Substitutions in a minibinder against an acetyltransferase

The starting design was a 90-residue helical minibinder that rested its first two helices against the target, an acetyltransferase. All structures and binding outcomes described here were computed rather than measured.

Target sequence: MKAHTLSDKEKAEMGQLYNSDKDKELIDQRLVARNRCFQYNQLLPVQVDAQQTLLADFFGETGDDLTIMAPFHCDYGENIYIGQNFYAQYNLVILDAAVVTIGDNVVVGPNCTFTTSGYPLDVEQRESGLEYAYPITIGDDVWIGANVVINPGVTIGAGAVIGAGAVVTRDIPEHVVAAGNPAEVMRELRYEDKLKYQ

Starting binder sequence: SESEARKVFRELEVEMDSAFRYYVKQEDDEDILVELLKVYKEFISLIDNKRKEIKNEPLNEEELEKIIEDIRKRFEESKKKLKELFEKSR

Predicted structure:
Amino acid sequence: MKAHTLSDKEKAEMGQLYNSDKDKELIDQRLVARNRCFQYNQLLPVQVDAQQTLLADFFGETGDDLTIMAPFHCDYGENIYIGQNFYAQYNLVILDAAVVTIGDNVVVGPNCTFTTSGYPLDVEQRESGLEYAYPITIGDDVWIGANVVINPGVTIGAGAVIGAGAVVTRDIPEHVVAAGNPAEVMRELRYEDKLKYQ
Amino acid sequence: SESEARKVFRELEVEMDSAFRYYVKQEDDEDILVELLKVYKEFISLIDNKRKEIKNEPLNEEELEKIIEDIRKRFEESKKKLKELFEKSR
């Protein structure tokens, strides 16, 4: 019996450098995902039931009342776990080589990218096809503004508000407003914010 | 409720993934890495199976609470196994 040698899929699951283009299973899974995204993006806006059914069969988990305004793209789909009442506007991209976990009542503006994937800084490693993948976690009640990028390994705490155009490179605490590139906490959310637009 | 069970599943999967990655980052022995991965994947598969069970059958609150309790117990057992495997290599 031969000793077990780690596959590139297994290395990815461990957060090690891996080659996603040398693993047949990963290649096939990405092709399936591209086909599913193509199908999703061909559905008419009025085909709400078909949209929800396709995503429920495609993602690792979905909640009720899921809305993702096409176009939508992801790498695998099966690594995406979403709670209740998720709402995302146009052009959401989720690079889910590692798990992306999204809580309840999350709202996402247009043109956002959640990427678990990255390439090493070393040129030789990049030329050999190596990459890494670290999970992303988004808490309940988060509001993500337009044109936000979330980097590999980031956790966004429940109730946080991410300003439009932000590049989130580090974890964001619960119940704060964060913005900028790199995103930084601007302030905590307070009861007085309830009054702001009255 | 079903939505509360699914939320617990998501939370425990995130926690298990975090614990798993913590240990594998510090381990060089491939035989131990394979065993750590096996423990991790067995737990994830357990949760995935429970997701299917809940989706396919209406369950009352008592049944859902028993599933949640079992999953929490299995979570602690799996975390303990990960720690023991890691410490065995030291």

At one end of the interface, binder R6, K7, R10 and R51 faced an acidic patch formed by target loop residues E61, D104 and D140, beside strand residues Y81 and T101. At the other, binder F20, V24, L33 and L37 gathered around M14 on a target helix. Each mutant carried binder substitutions made on, and compared with, the best design so far.

1. The mutant combined R10->L, F20->I, L37->N and K41->N. R10 had formed salt bridges with target E61 and D104, F20 and L37 had contacted target M14, and K41 had paired with target E13. It ranked far lower and could not be placed reliably. Removing both charge pairing and hydrophobic contact may have undermined both ends of the interface.

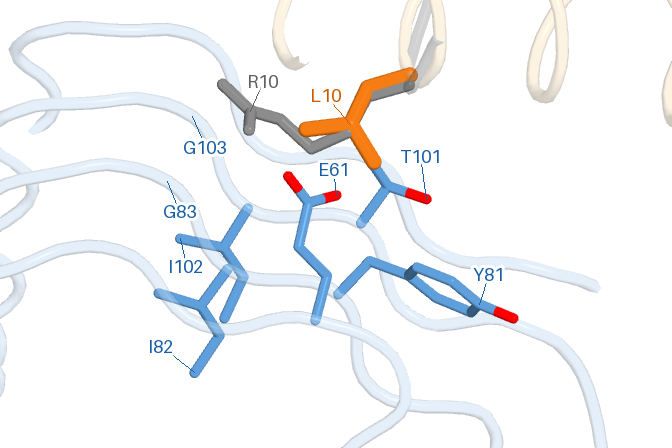
R10->L overlaid on the earlier pose near target E61, Y81 and T101, with the old side chain gray, the new one orange and target residues blue. Only one of the repeated predictions is pictured each time, with dashes for its possible hydrogen bonds; some don't hold up in repeat predictions, and the text doesn't count them.

2. This mutant carried K7->H, E13->F, V34->T and K41->A. In the binder, K7 had paired with target D104 and D140, E13 had grazed target Y81, V34 had touched target H4, and K41 had bridged to target E13. It was far inferior by the score. Its position was uncertain, perhaps because neither lysine's replacement could sustain the salt bridges.

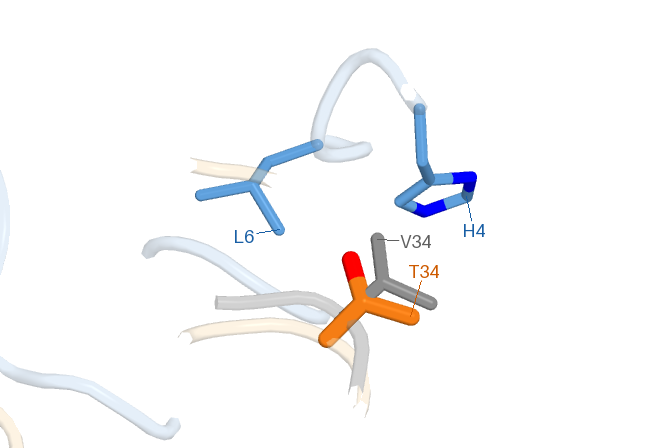
V34->T beside target H4 and L6.

3. R10->S and E13->A altered binder residues next to target Y81, while V24->I and L33->A altered two touching target M14. The modelled interaction got much weaker. I24 and A33 still reached M14, but S10 and A13 made no lasting contact, and binder R21 lost its hydrogen bond to the backbone of target A133. Losing the R10 salt bridges was a plausible cause.

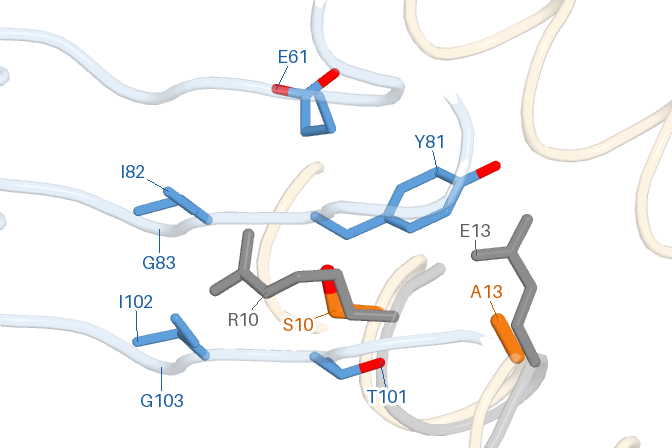
R10->S and E13->A near target E61, Y81 and T101.

4. The substitutions were R6->E, E13->D, D17->R and K55->L. R6 had paired with target E61, and the other three had only brushed the target, at Y81, P135 and A56/D57 respectively. The mutant ranked lower. Binder R17 lay against target V99 and P135, D13 remained marginal, and L55 lost contact. E6 hydrogen-bonded to target Q84 but sat close to target E61, where repulsion may have outweighed any gains.

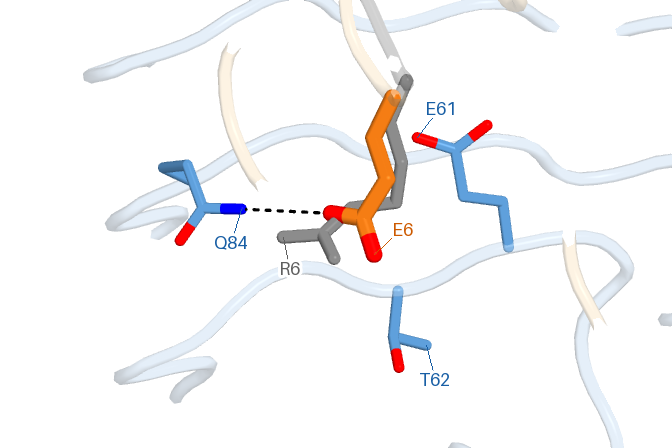
R6->E near target E61, T62 and Q84.

5. R6->W, F20->V, L33->Q and K41->R were made together. R6 and K41 had paired with target E61 and E13, and F20 and L33 had flanked target M14. By the score, the result was far inferior. No dependable pose emerged. A smaller side chain and a polar one might have enclosed the methionine poorly, although neither was tested alone.

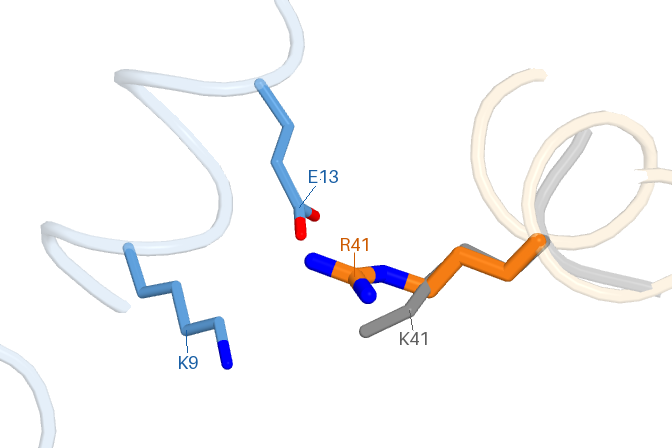
K41->R overlaid on the earlier pose near target K9 and E13.

6. The mutant contained R10->M, D17->N, K41->E and K55->R. R10 and K41 had supplied salt bridges, whereas D17 and K55 had been peripheral. It ranked far lower. Binder M10 lay against target Y81, I82 and T101 without any charge pairing, and E41 put a negative charge beside target E13. A new salt bridge from binder R55 to target E61 apparently could not compensate.

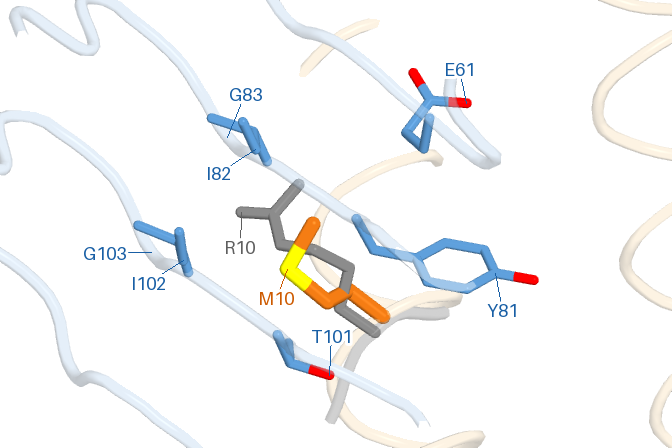
R10->M among target E61, Y81, I82 and T101.

7. K66->E reversed a charge on the binder's third helix, at a residue with no persistent target contact. The ranking was essentially unchanged, and the substitution was not kept. E66 also stayed clear of the target, which probably explained the indifference.

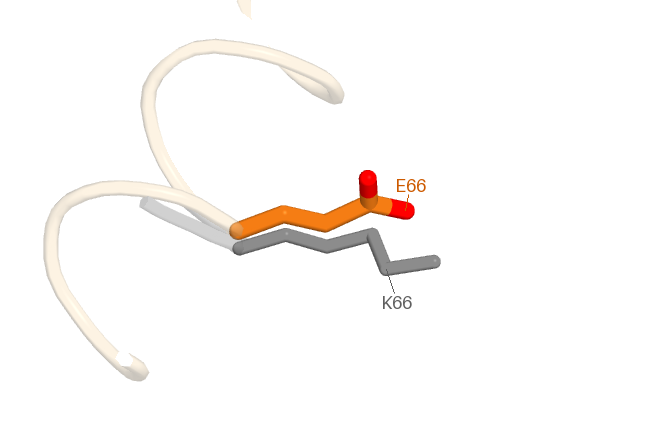
K66->E, with no target residue close enough to be drawn.

8. K7->R replaced the lysine that paired with target D104 and D140. The modelled interaction got weaker. Arginine kept the same salt bridges, so the contacts did not explain the decline.

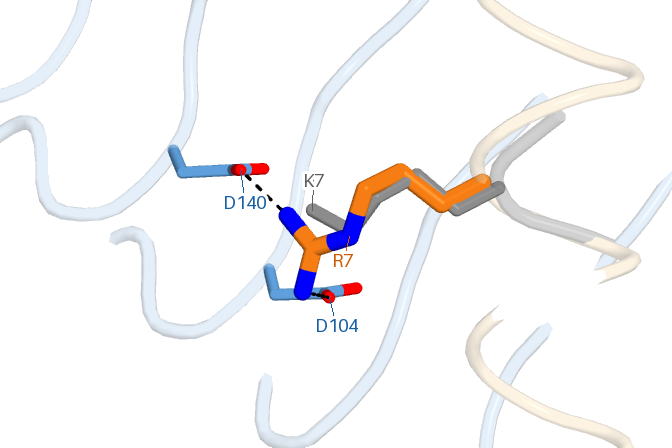
K7->R facing target D104 and D140.

9. This mutant carried R10->W, V14->I, R21->W and L33->F. R10 and V14 had touched target T101, R21 had hydrogen-bonded to the backbone of target E13 and A133, and L33 had met target M14. It was far inferior by the score, with no trustworthy placement. The bulky rings could not reproduce the arginines' polar contacts and may have crowded the interface.

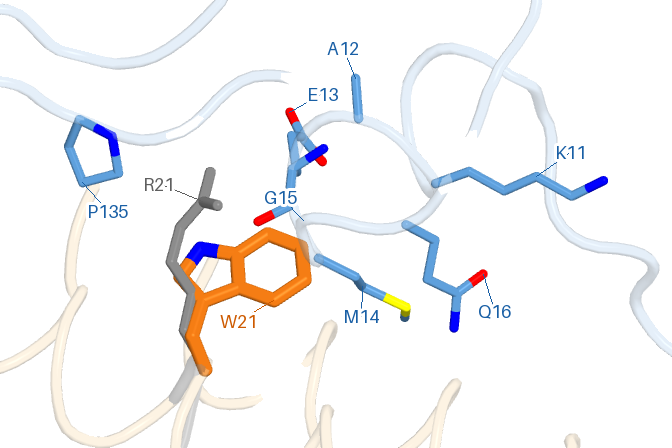
R21->W overlaid on the earlier pose near target E13, M14 and P135.

10. R10->H changed only the arginine that lay against target Y81 and T101 and paired with target E61 and D104. The mutant ranked far lower and had no well-defined pose. Histidine is shorter and mostly uncharged, suggesting that this site needed both reach and positive charge. That reading also fitted the mutants with leucine, serine, methionine or tryptophan here.

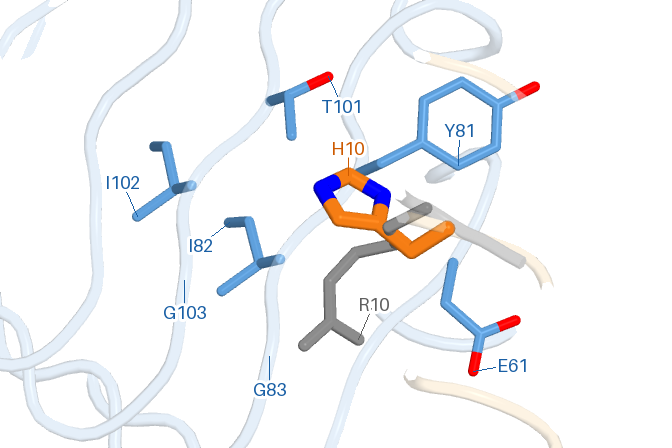
R10->H near target E61, Y81 and T101.

11. The substitutions were S3->A, V14->A, V34->L and K41->R, at residues contacting target Q84, T101, H4 and E13 respectively. The modelled interaction became much weaker. Binder A3 and R41 preserved their contacts and L34 extended to target L6, but A14 no longer reached target T101. That gap may have mattered, though the contacts hardly accounted for so large a drop.

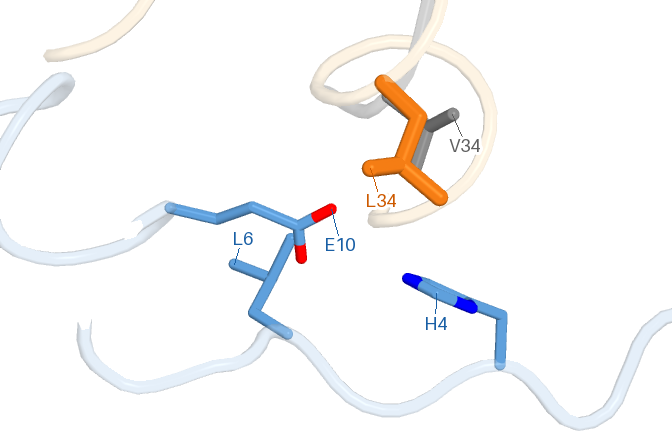
V34->L near target H4, L6 and E10.

12. E13->D, L33->A, L37->T and R51->M were combined. Binder E13 had skimmed target Y81, both leucines had touched target M14, and R51 had lain against target Y81 while pairing with target E61. The mutant ranked far lower. Its placement was unresolved, plausibly because it had both less hydrophobic bulk around M14 and less positive charge near E61.

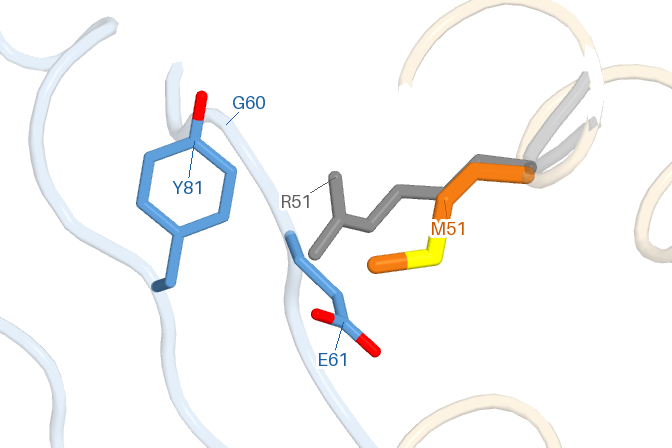
R51->M overlaid on the earlier pose near target G60, E61 and Y81.

13. E13->K, L33->K, L37->I and R51->Y changed those same binder residues bordering target Y81, M14 and E61. This combination was far inferior by the score. Binder K13 met target Y81, and K33 and I37 still contacted target M14. Binder Y51 touched target E61 but could not form a salt bridge, a possible reason for the decline.

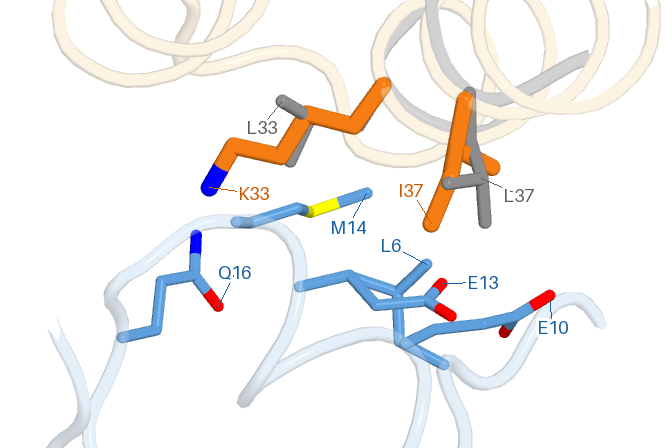
L37->I and L33->K near target E10, E13 and M14.

14. R51->I changed only the second-helix arginine that contacted target E61 and Y81. The modelled interaction got much weaker. I51 made no sustained contact, binder S3 left target Q84, and binder R10 lost its salt bridge to target D104. R51 therefore seemed to steady this whole end of the interface, consistent with the methionine and tyrosine mutants.

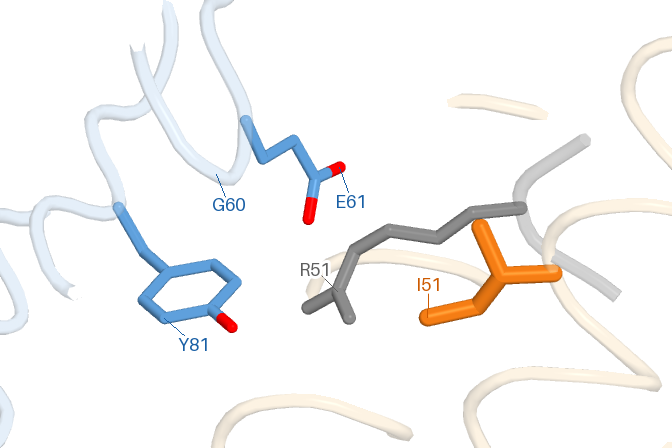
R51->I near target G60, E61 and Y81.

15. D17->R replaced a first-helix aspartate that only grazed target P135. The mutant ranked higher and became the best design so far. R17 lay against target V99 and P135, probably using its long aliphatic stem to cover a nonpolar surface that aspartate could scarcely reach. The same substitution had appeared in mutant 4, where its companions evidently masked the benefit.

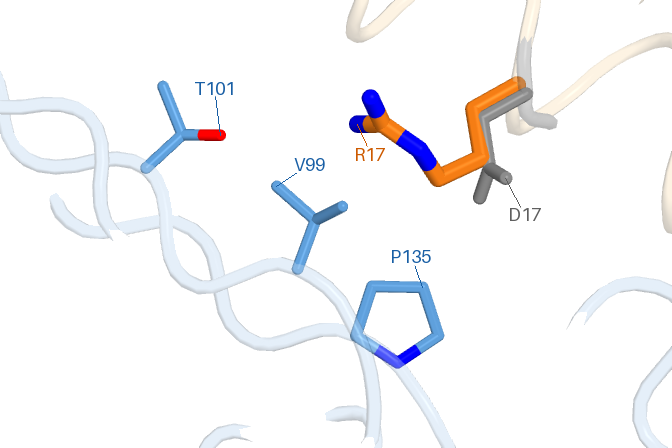
D17->R near target V99, T101 and P135.

16. R6->F, E13->Q, V34->K and K41->R were added to the design carrying R17. The old residues had paired with target E61, grazed target Y81, touched target H4 and paired with target E13, respectively. The mutant was superior by the score and was kept. Binder K34 contacted target L6 and formed a salt bridge with target E10, R41 maintained the pairing with target E13, and F6 and Q13 made only glancing contact. Elsewhere, binder D48 hydrogen-bonded to target Y81 and binder K55 to the backbone of target T62, while binder K7 lost target D104. The new charge pair may have helped, but no substitution could be credited individually.

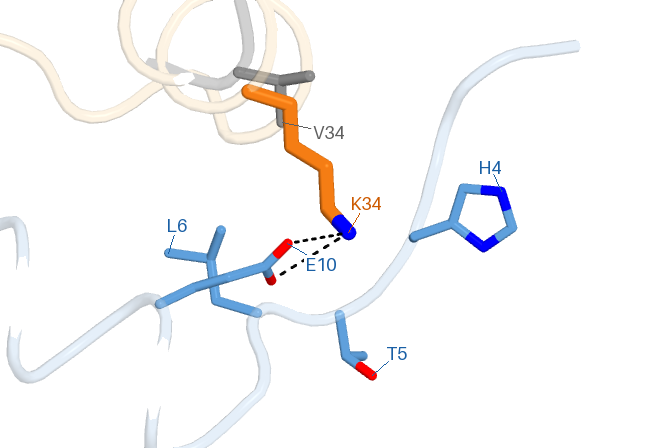
V34->K near target H4, L6 and E10.

Mutant 16 was the best design overall, carrying R6->F, E13->Q, D17->R, V34->K and K41->R. It ranked far higher than the starting design, and its interface was predicted with confidence.

Final binder sequence: SESEAFKVFRELQVEMRSAFRYYVKQEDDEDILKELLKVYREFISLIDNKRKEIKNEPLNEEELEKIIEDIRKRFEESKKKLKELFEKSR

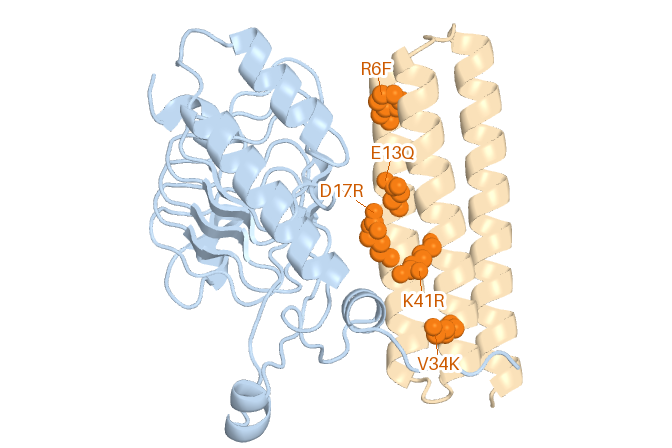
The final complex, with the target pale blue, the binder pale orange and side chains differing from the start as orange spheres.

Against this target, the predictions favored long, positively charged side chains facing acidic residues. The clearest cases were binder R10 and R51 at target E61, with R10 also reaching D104. Lysine was preferred to arginine at binder position 7, and arginine to aspartate at position 17, over target V99. The salt bridge from binder R6 appeared dispensable.

With support only from combined substitutions, the predictions also favored basic residues at binder positions 34 and 41, opposite target E10 and E13, and retention of binder R21 for backbone hydrogen bonds, V14 against target T101, and hydrophobic F20, V24, L33 and L37 around target M14. They argued most clearly against uncharged replacements for binder R10 or R51, and more tentatively against acidic side chains beside target E61 or E13 and smaller or polar ones around target M14.